Scientist: The target is a coenzyme Q-binding protein COQ10 START domain-containing protein from Oxalobacter.

Target sequence: MTIVHKSVVLSYSAEQMYALVENIEAYPSFLPWCDSVDVQRDNVNHTAVATISINFCGIRQSFSTCNVNVAPVSIQMRLVRGPFRKLDGRWIFTALNDRQCRVELHLAYEFSHFFLEKLIGPVFDIVTSSLVDSFCERAKKVYG

Starting minibinder: SRLRRVMRAIEKRYREIKRAFEELLREVAGKVSEEELRELREYIEQLLRDFVFAATFLMFMAGPFLRN

Folding the sequences together gives this model.
Amino acid sequence: MTIVHKSVVLSYSAEQMYALVENIEAYPSFLPWCDSVDVQRDNVNHTAVATISINFCGIRQSFSTCNVNVAPVSIQMRLVRGPFRKLDGRWIFTALNDRQCRVELHLAYEFSHFFLEKLIGPVFDIVTSSLVDSFCERAKKVYG
Amino acid sequence: SRLRRVMRAIEKRYREIKRAFEELLREVAGKVSEEELRELREYIEQLLRDFVFAATFLMFMAGPFLRN
């Protein structure tokens, strides 16, 4: 099992940073391979099931996540179905004060195919190395 | 944008992996039975679908911050 952890302290509130991630209905507007998202929310239990239809390099398929939201503290996204022993992610937003928070990303993955782990590792590196600079850039674009 | 740069890098990785597997299939063609070749091809195709599945999930997770 592989675990990836990224963390940064930003001069934005936990509520502000949580809001940037929470609106999964908007994701098709900026993810080019994402054709649609169908979201079924449970506002009593603070969960959502999202079904995402994708088209990447001519491969058409879908996946579903179960999202557990604890506003403004955390968002967990777990794959509901697939050929994996584990594939999930969690965003954590820790308020340091009213104007600052620590943003954390925790990724945990384990695939049933040994060879797949070797192939996907560089993809995780590409994405996670891009995140360090992005948190502040995105918040600045949205909030000033 | 950063998201498009990340996407292109992942597409490049996918194409490299697919090309390597296509070369493997050509190299073993005629050295294994037709059934063994078909089974290997099916395994490779599933592996590529699983790669795309994992890659798109990761980009889905990280996407809100990569869209700049």
């Amino acid at each position: 099992m592989t675990i990836v952890h990224k963390s940064v302290v930003l001069s934005y509130s936990a509520e502000q940073m949580y809001a940037l991630v929470e609106n999964i209905e908007a994701y098709p507007s900026f993810l080019p391979w994402c054709d649609s998202v169908d979201v079924q929310r449970d506002n009593v239990n603070h969960t959502a099931v999202a079904t995402i239809s994708i088209n990447f390099c001519g491969i058409r398929q879908s996946f579903s996540t179960c999202n557990v939201n604890v506003a403004p503290v955390s968002i967990q996204m777990r794959l509901v179905r697939g050929p994996f022993r584990k594939l999930d992610g969690r965003w954590i937003f820790t308020a340091l004060n009213d104007r600052q928070c620590r943003v954390e990303l925790h990724l945990a993955y384990e695939f049933s195919h040994f060879f797949l782990e070797k192939l996907i590792g560089p993809v995780f590196d590409i994405v996670t190395s891009s995140l360090v600079d992005s948190f502040c850039e995105r918040a600045k674009k949205v909030y000033g | 944008s950063r998201l498009r740069r990340v996407m292109r890098a992942i597409e490049k990785r996918y194409r490299e992996i697919k090309r390597a597997f296509e070369e493997l299939l050509r190299e073993v063609a005629g050295k294994v039975s037709e059934e063994e070749l078909r089974e290997l091809r099916e395994y490779i195709e599933q592996l590529l679908r699983d790669f795309v599945f994992a890659a798109t999930f990761l980009m889905f997770m990280a996407g809100p911050f990569l869209r700049n």

Colleague: The structures, and every verdict on whether binding rises, falls or holds, are computed rather than measured.

Scientist: The first trial changes the binder's Arg5 to Asp, Val6 to Ile, Phe57 to Ile and Asn68 to Tyr. What did they touch?

Colleague: Arg5 has no steady partner. On the target, Val6 meets Ile126, Phe57 meets Phe63, Thr65, Leu79, Leu87 and Asp88, and Asn68 meets Glu137 and Arg138. The set is predicted to impair binding. Ile57 gains target Phe84 but loses Thr65, Leu87 and Asp88, perhaps underfilling the ring's space.

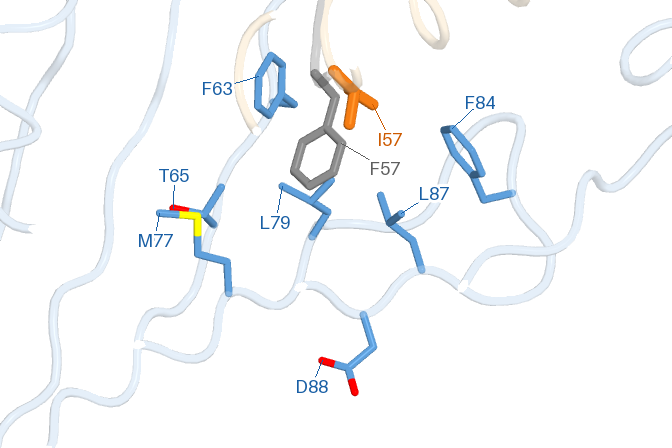
Phe57 to Ile near target Phe63, Thr65 and Leu87, with the old side chain gray, the new orange and target residues blue. Dashes in these pictures mark polar contacts in a single prediction; the description keeps to bonds found in a majority of the models.

Scientist: What about Glu11 to Asp, beside target Phe56 and Cys57, with Ala55 to Leu, which grazes target Ile120 and Val123?

Colleague: The modelled interface deteriorates. Leu55 packs against both neighbors, but the shorter Asp11 nearly loses its partners. Either lost reach or crowding could be responsible.

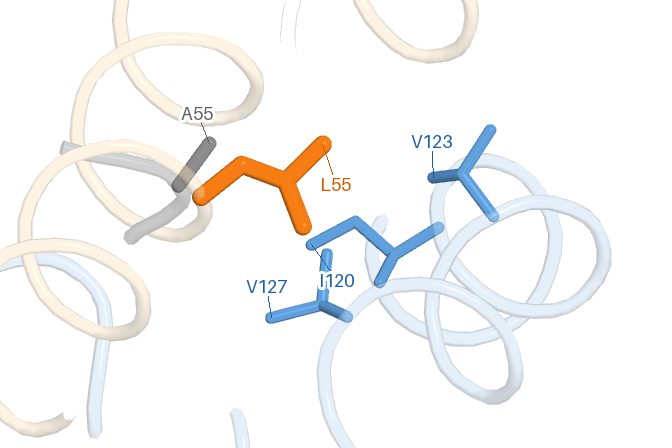
Ala55 to Leu beside target Ile120, Val123 and Val127.

Scientist: Next come Phe53 to Ile, Thr56 to Ser, Arg67 to Ala and Asn68 to Gln.

Colleague: Phe53 lies against target Phe63, Leu79 and Gly82 through Phe84; Thr56 against Trp33, Ile54 and Phe56; Arg67 against Phe30 and the like-charged Arg138; Asn68 against Glu137 and Arg138. The combination is predicted to be tolerated, without displacing the incumbent, the best design so far. Ile53 shifts toward target Gln61, and Gln68 hydrogen-bonds to Glu137. Gains and losses may cancel.

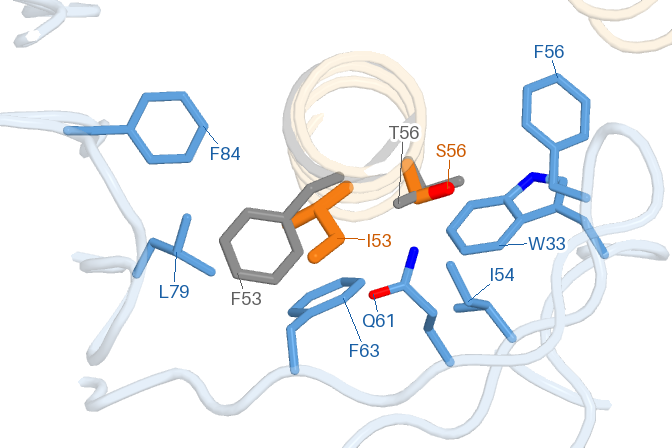
Phe53 to Ile and Thr56 to Ser near target Trp33, Gln61 and Phe63.

Scientist: And Tyr14 to His with Met61 to Gln?

Colleague: Tyr14 covers target Cys57 and Ile59. Met61 nestles among target Met77, Gly89, Trp91 and Leu107, with a backbone hydrogen bond to Trp91. This pair comes out behind in the prediction. His14 keeps only Cys57 and the new glutamine only Met77; a polar amide probably suits that greasy pocket poorly.

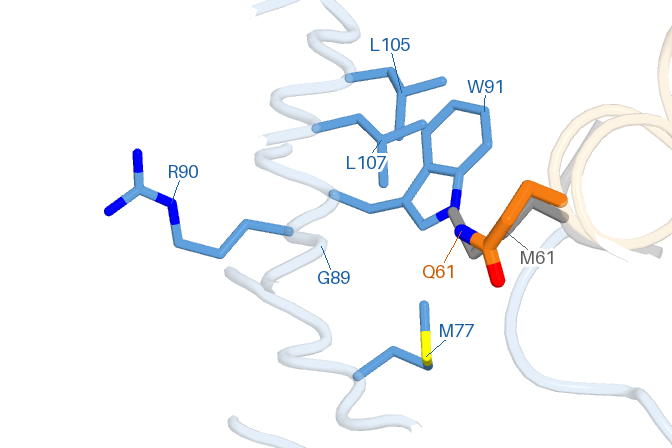
Met61 to Gln among target Met77, Trp91 and Leu107.

Scientist: Suppose Phe53 to Ile, at the target's Phe63 patch, accompanies Met7 to Gln, against target Pro32 and Trp33.

Colleague: That is predicted to improve binding, and both substitutions enter the incumbent. Gln7 keeps the same partners, while Ile53 touches target Gln61, Phe63 and Phe84. The ring seems dispensable, though the contacts don't explain the gain.

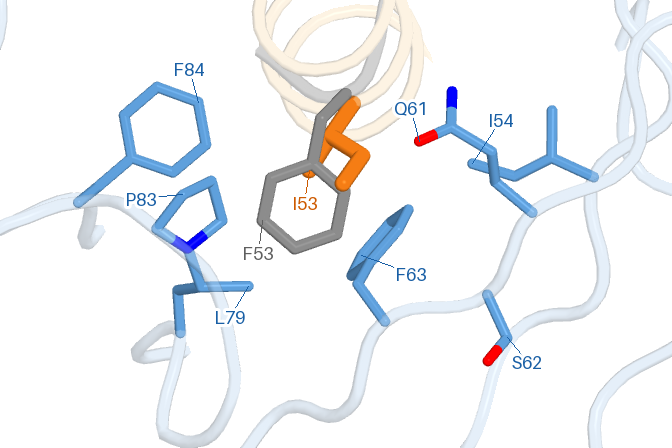
Phe53 to Ile beside target Gln61, Phe63 and Phe84.

Scientist: How do Val52 to Tyr and Phe60 to Lys fare?

Colleague: Val52 rests on target Phe56, and Phe60 sits among target Ile24, Tyr27, Leu31, Val37, Ile52 and Met77. The pair is predicted to be severely damaging, and no reliable binding arrangement emerges. Burying a charge among hydrophobic residues is probably costly, and tyrosine may be too bulky at 52.

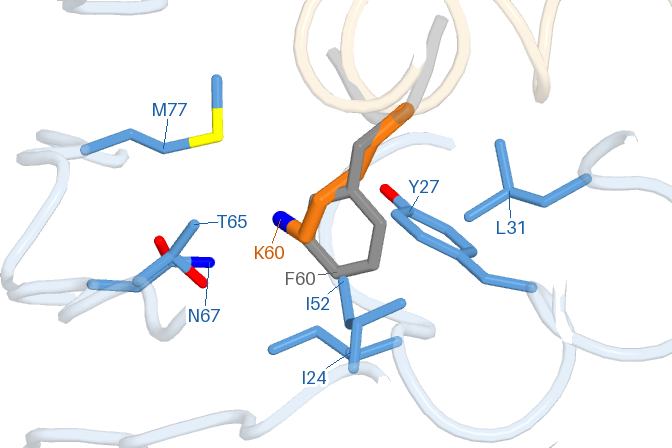
Phe60 to Lys among target Tyr27, Ile52 and Met77.

Scientist: Now take Ile53 to Pro, Thr56 to Val, Met61 to Ser and Phe65 to Tyr.

Colleague: The first three occupy the target's Phe63, Trp33 and Met77 patches, respectively. Phe65 fills a pocket including target Met17, Leu20, Val21, Trp91 and Phe135. The modelled interface deteriorates sharply, leaving the binder's placement uncertain. Proline could disrupt the second helix, but no single substitution can be blamed.

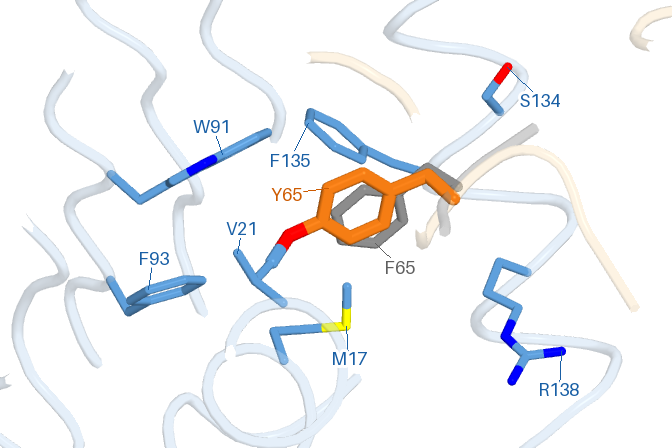
Phe65 to Tyr near target Met17, Trp91 and Phe135.

Scientist: What of Val52 to Ala, on target Phe56, with Asn68 to Gln, now just brushing target Glu137, Arg138 and Lys141?

Colleague: They come out ahead in the prediction and are carried forward. Ala52 touches target Phe56 and Ile59, and binder residues 51 and 55 also reach Phe56. Gln68 stays peripheral. A smaller side chain may let the helix settle closer.

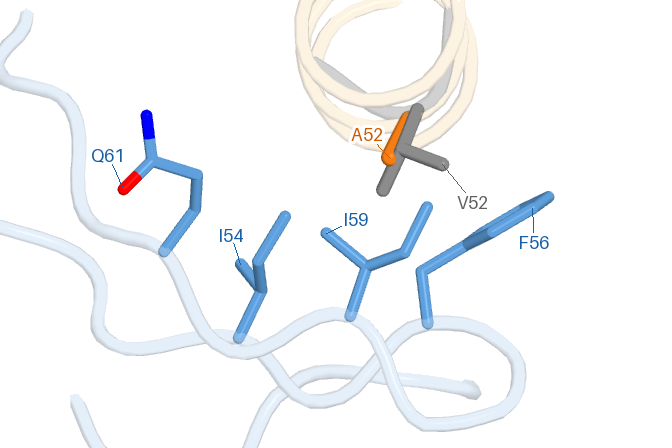
Val52 to Ala beside target Phe56 and Ile59.

Scientist: Then Arg13 to Leu with Met61 to Phe?

Colleague: Arg13 touches target Pro122 and hydrogen-bonds to the backbone of Leu119; Met61 occupies its pocket by target Trp91. These are predicted to impair binding. Leu13 loses its hydrogen bond, while Phe61 adds target Leu105 but loses the backbone bond to Trp91. A rigid ring may fit less well than flexible methionine.

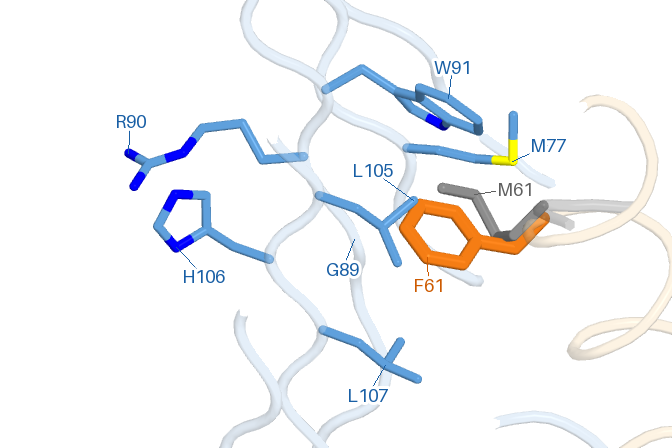
Met61 to Phe among target Trp91, Leu105 and Leu107.

Scientist: Consider Arg13 to Tyr, Ala54 to Ile, Phe60 to Tyr and Arg67 to Lys.

Colleague: On the target, Arg13 meets Leu119 and Pro122; Ala54 meets Phe84, Phe111 and Ile120; Phe60 the Tyr27 pocket; and Arg67 Phe30 and Arg138. Predicted binding is about unchanged, so the incumbent stays. Tyr60 hydrogen-bonds to target Thr65 and Asn67, and the new isoleucine packs more widely. Binder Met61 loses packing against Gly89 and Trp91, possibly offsetting that.

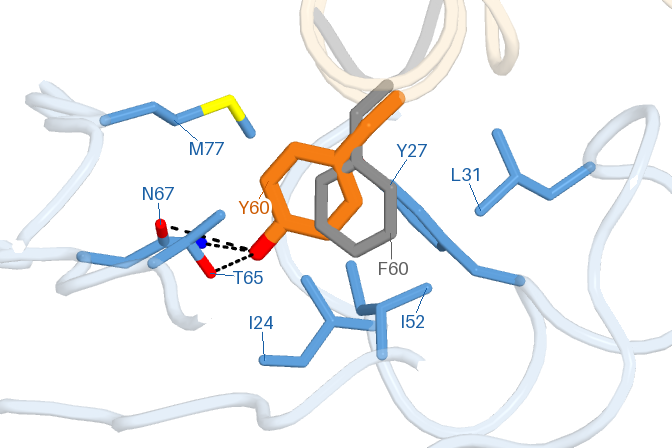
Phe60 to Tyr near target Tyr27, Thr65 and Asn67.

Scientist: What if Arg13 to Leu, by target Leu119 and Pro122, joins Phe65 to Trp, in the target's Met17 pocket?

Colleague: They are predicted to be tolerated, but aren't kept. Trp65 retains the pocket contacts and adds target Phe93 and Leu131, so a larger aromatic apparently fits. Leu13 passing here suggests Phe61 caused the earlier setback.

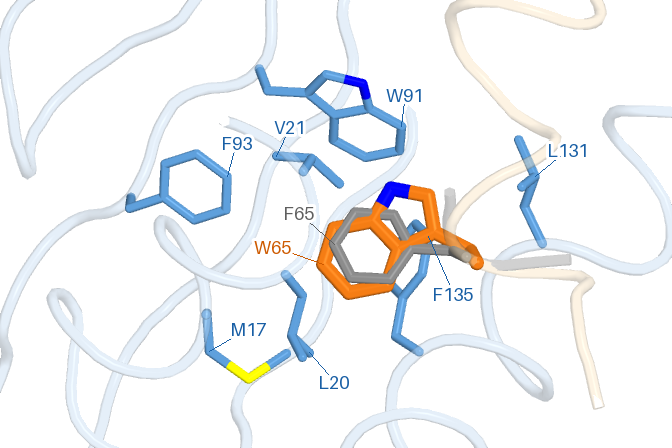
Phe65 to Trp among target Met17, Phe93 and Leu131.

Scientist: And Phe65 to Tyr, in that pocket, with Ile10 to Leu, against target Trp33, Phe56 and Val123?

Colleague: The design falls far behind in the prediction. Leu10 trades target Phe56 for Ile120, and Tyr65 loses Met17, Leu20 and Val21. Its hydroxyl may be unwelcome at the pocket's hydrophobic end, though Leu10 could contribute.

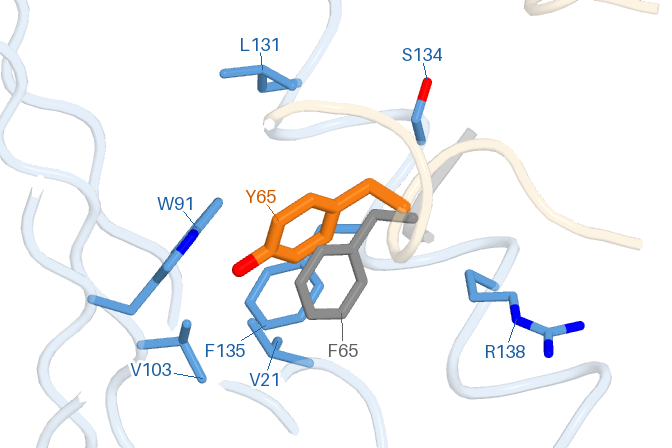
Phe65 to Tyr near target Val21, Trp91 and Phe135.

Scientist: Next are Phe57 to His and Phe65 to Asn.

Colleague: Phe57 currently touches target Phe63, Thr65, Met77, Leu87 and Asp88, and Phe65 lines the Met17 pocket. This is predicted to be very damaging. His57 loses target Thr65, Met77 and Asp88, and Asn65 keeps only Phe135. Smaller, more polar side chains probably leave both sites poorly filled.

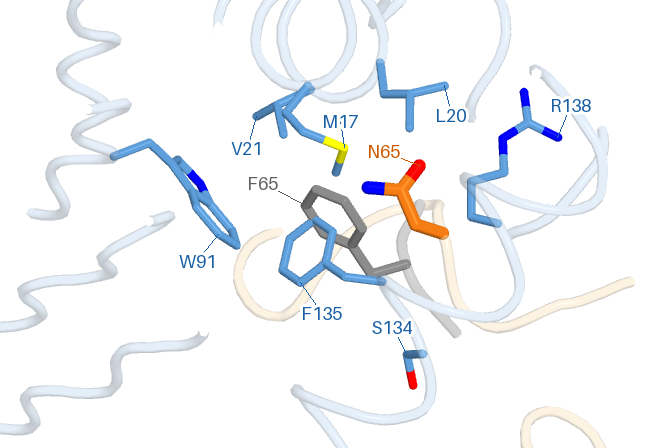
Phe65 to Asn near target Met17, Trp91 and Phe135.

Scientist: How about Phe51 to Leu with Phe60 to Met?

Colleague: Phe51 spans target Phe56, Leu119, Ile120 and Val123, while Phe60 occupies the Tyr27 pocket. The modelled interface deteriorates. Leu51 loses target Phe56 and Leu119; Met60 gains Phe63 but loses Ile24, Val37 and Met77. Being hydrophobic seems insufficient without a ring's breadth, at one site or both.

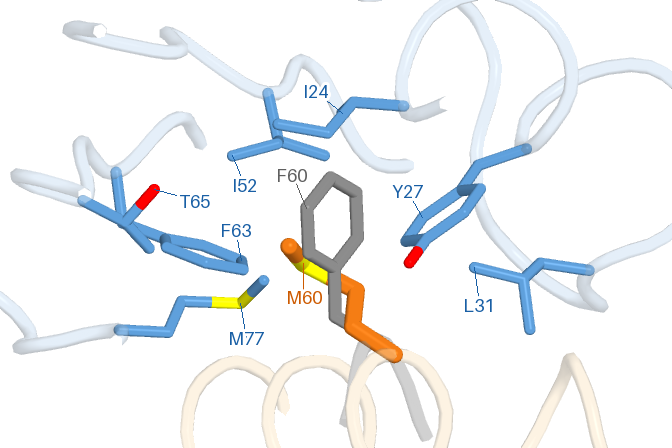
Phe60 to Met among target Ile24, Tyr27 and Met77.

Scientist: Take Tyr43 to Phe, Ala54 to Val, Ala55 to Ser and Phe60 to Tyr.

Colleague: Tyr43 skims target His113 and Phe115; Ala54 touches Phe84, Phe111 and Ile120; Ala55 touches Phe56; and Phe60 sits by Tyr27. Together they are predicted to be advantageous, and all join the incumbent. Phe43 settles on target Phe115, Val54 reaches Leu87 and Phe124, Ser55 adds Trp33, and Tyr60 hydrogen-bonds to Thr65 and Asn67. Those bonds may help, but they also appeared in a neutral trial, so credit stays shared.

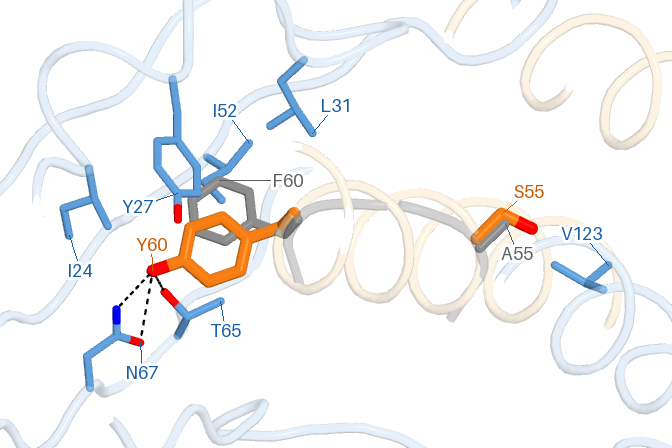
Phe60 to Tyr and Ala55 to Ser, with target Tyr27, Thr65, Asn67 and Val123.

Scientist: What about Gln7 to Leu, on target Pro32 and Trp33, with Phe65 to Met, in the Met17 pocket?

Colleague: They are predicted to impair binding greatly. Leu7 keeps its partners, whereas Met65 loses target Met17, Leu20, Val21 and Trp91. That points toward the missing ring.

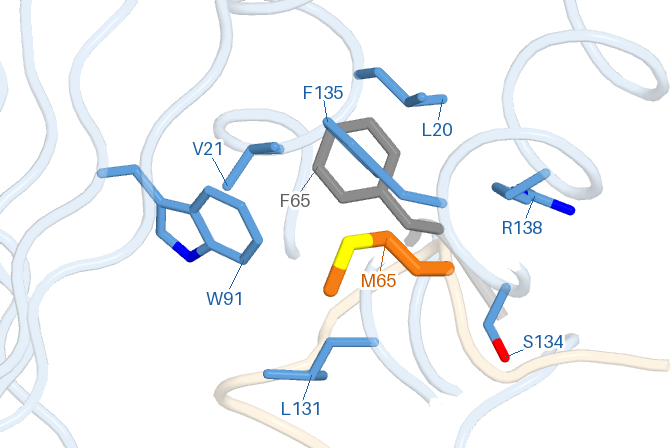
Phe65 to Met near target Leu20, Val21 and Trp91.

Scientist: And Ile10 to Val with Ala52 to Val?

Colleague: Ile10 bridges target Trp33, Phe56 and Val123, and Ala52 touches Phe56 and Ile59. The pair comes out behind in the prediction. Val10 keeps only Trp33, and Val52 only Phe56. Position 10 may need the reach, and 52 less bulk.

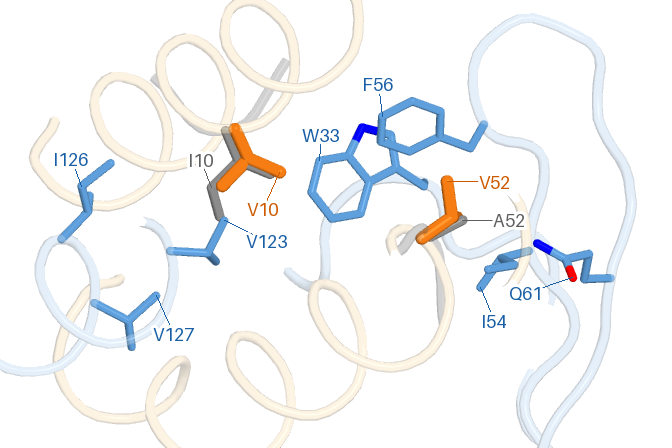
Ile10 to Val and Ala52 to Val near target Trp33, Phe56 and Val123.

Scientist: Then Ile10 to Leu, at that same bridge, with Leu66 to Asn, against target Ser130 and Leu131?

Colleague: The modelled interface deteriorates markedly. Leu10 swaps target Phe56 for Val127, and Asn66 makes only faint contact. Altered branching and lost hydrophobic packing could both matter.

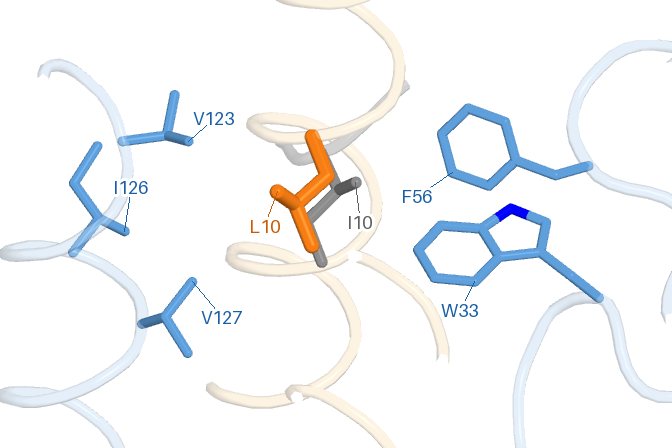
Ile10 to Leu near target Trp33, Phe56 and Val127.

Scientist: Which design is best overall?

Colleague: The incumbent carrying Gln7, Phe43, Ala52, Ile53, Val54, Ser55, Tyr60 and Gln68. It comes out far ahead of the start in the prediction, with a confidently modelled interface.

Final sequence: SRLRRVQRAIEKRYREIKRAFEELLREVAGKVSEEELRELREFIEQLLRDFAIVSTFLMYMAGPFLRQ

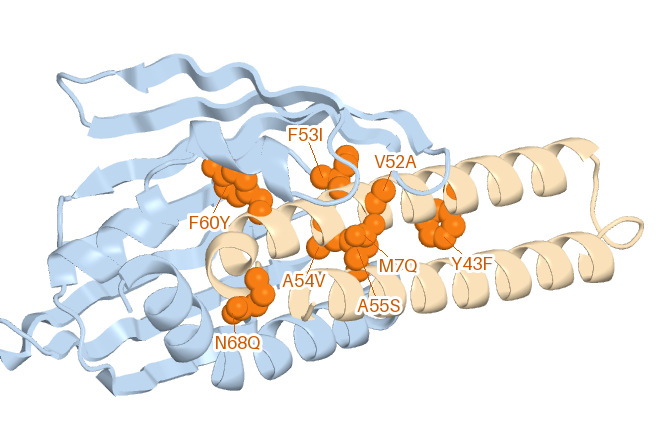
The final complex, target pale blue and binder pale orange, with side chains that differ from the start as orange spheres.

Scientist: So what does this target want from a binder?

Colleague: The predictions favor a largely hydrophobic second helix, though substitutions came in groups, so individual preferences are inferred. Binder position 65 suits Phe or Trp, and 60 suits Phe or Tyr, whose hydroxyl finds polar partners there. They favor keeping the rings of Phe51 and Phe57, flexible Met61 and hydrophobic Leu66, with small residues at 52 and 55 and branched aliphatic ones at 53 and 54. On the first helix, Ile10 bridges target Trp33, Phe56 and Val123. They disfavor Tyr, Asn or Met at 65, Lys or Met at 60, polar or aromatic replacements at 61, Leu or Val at 10, and proline within the second helix.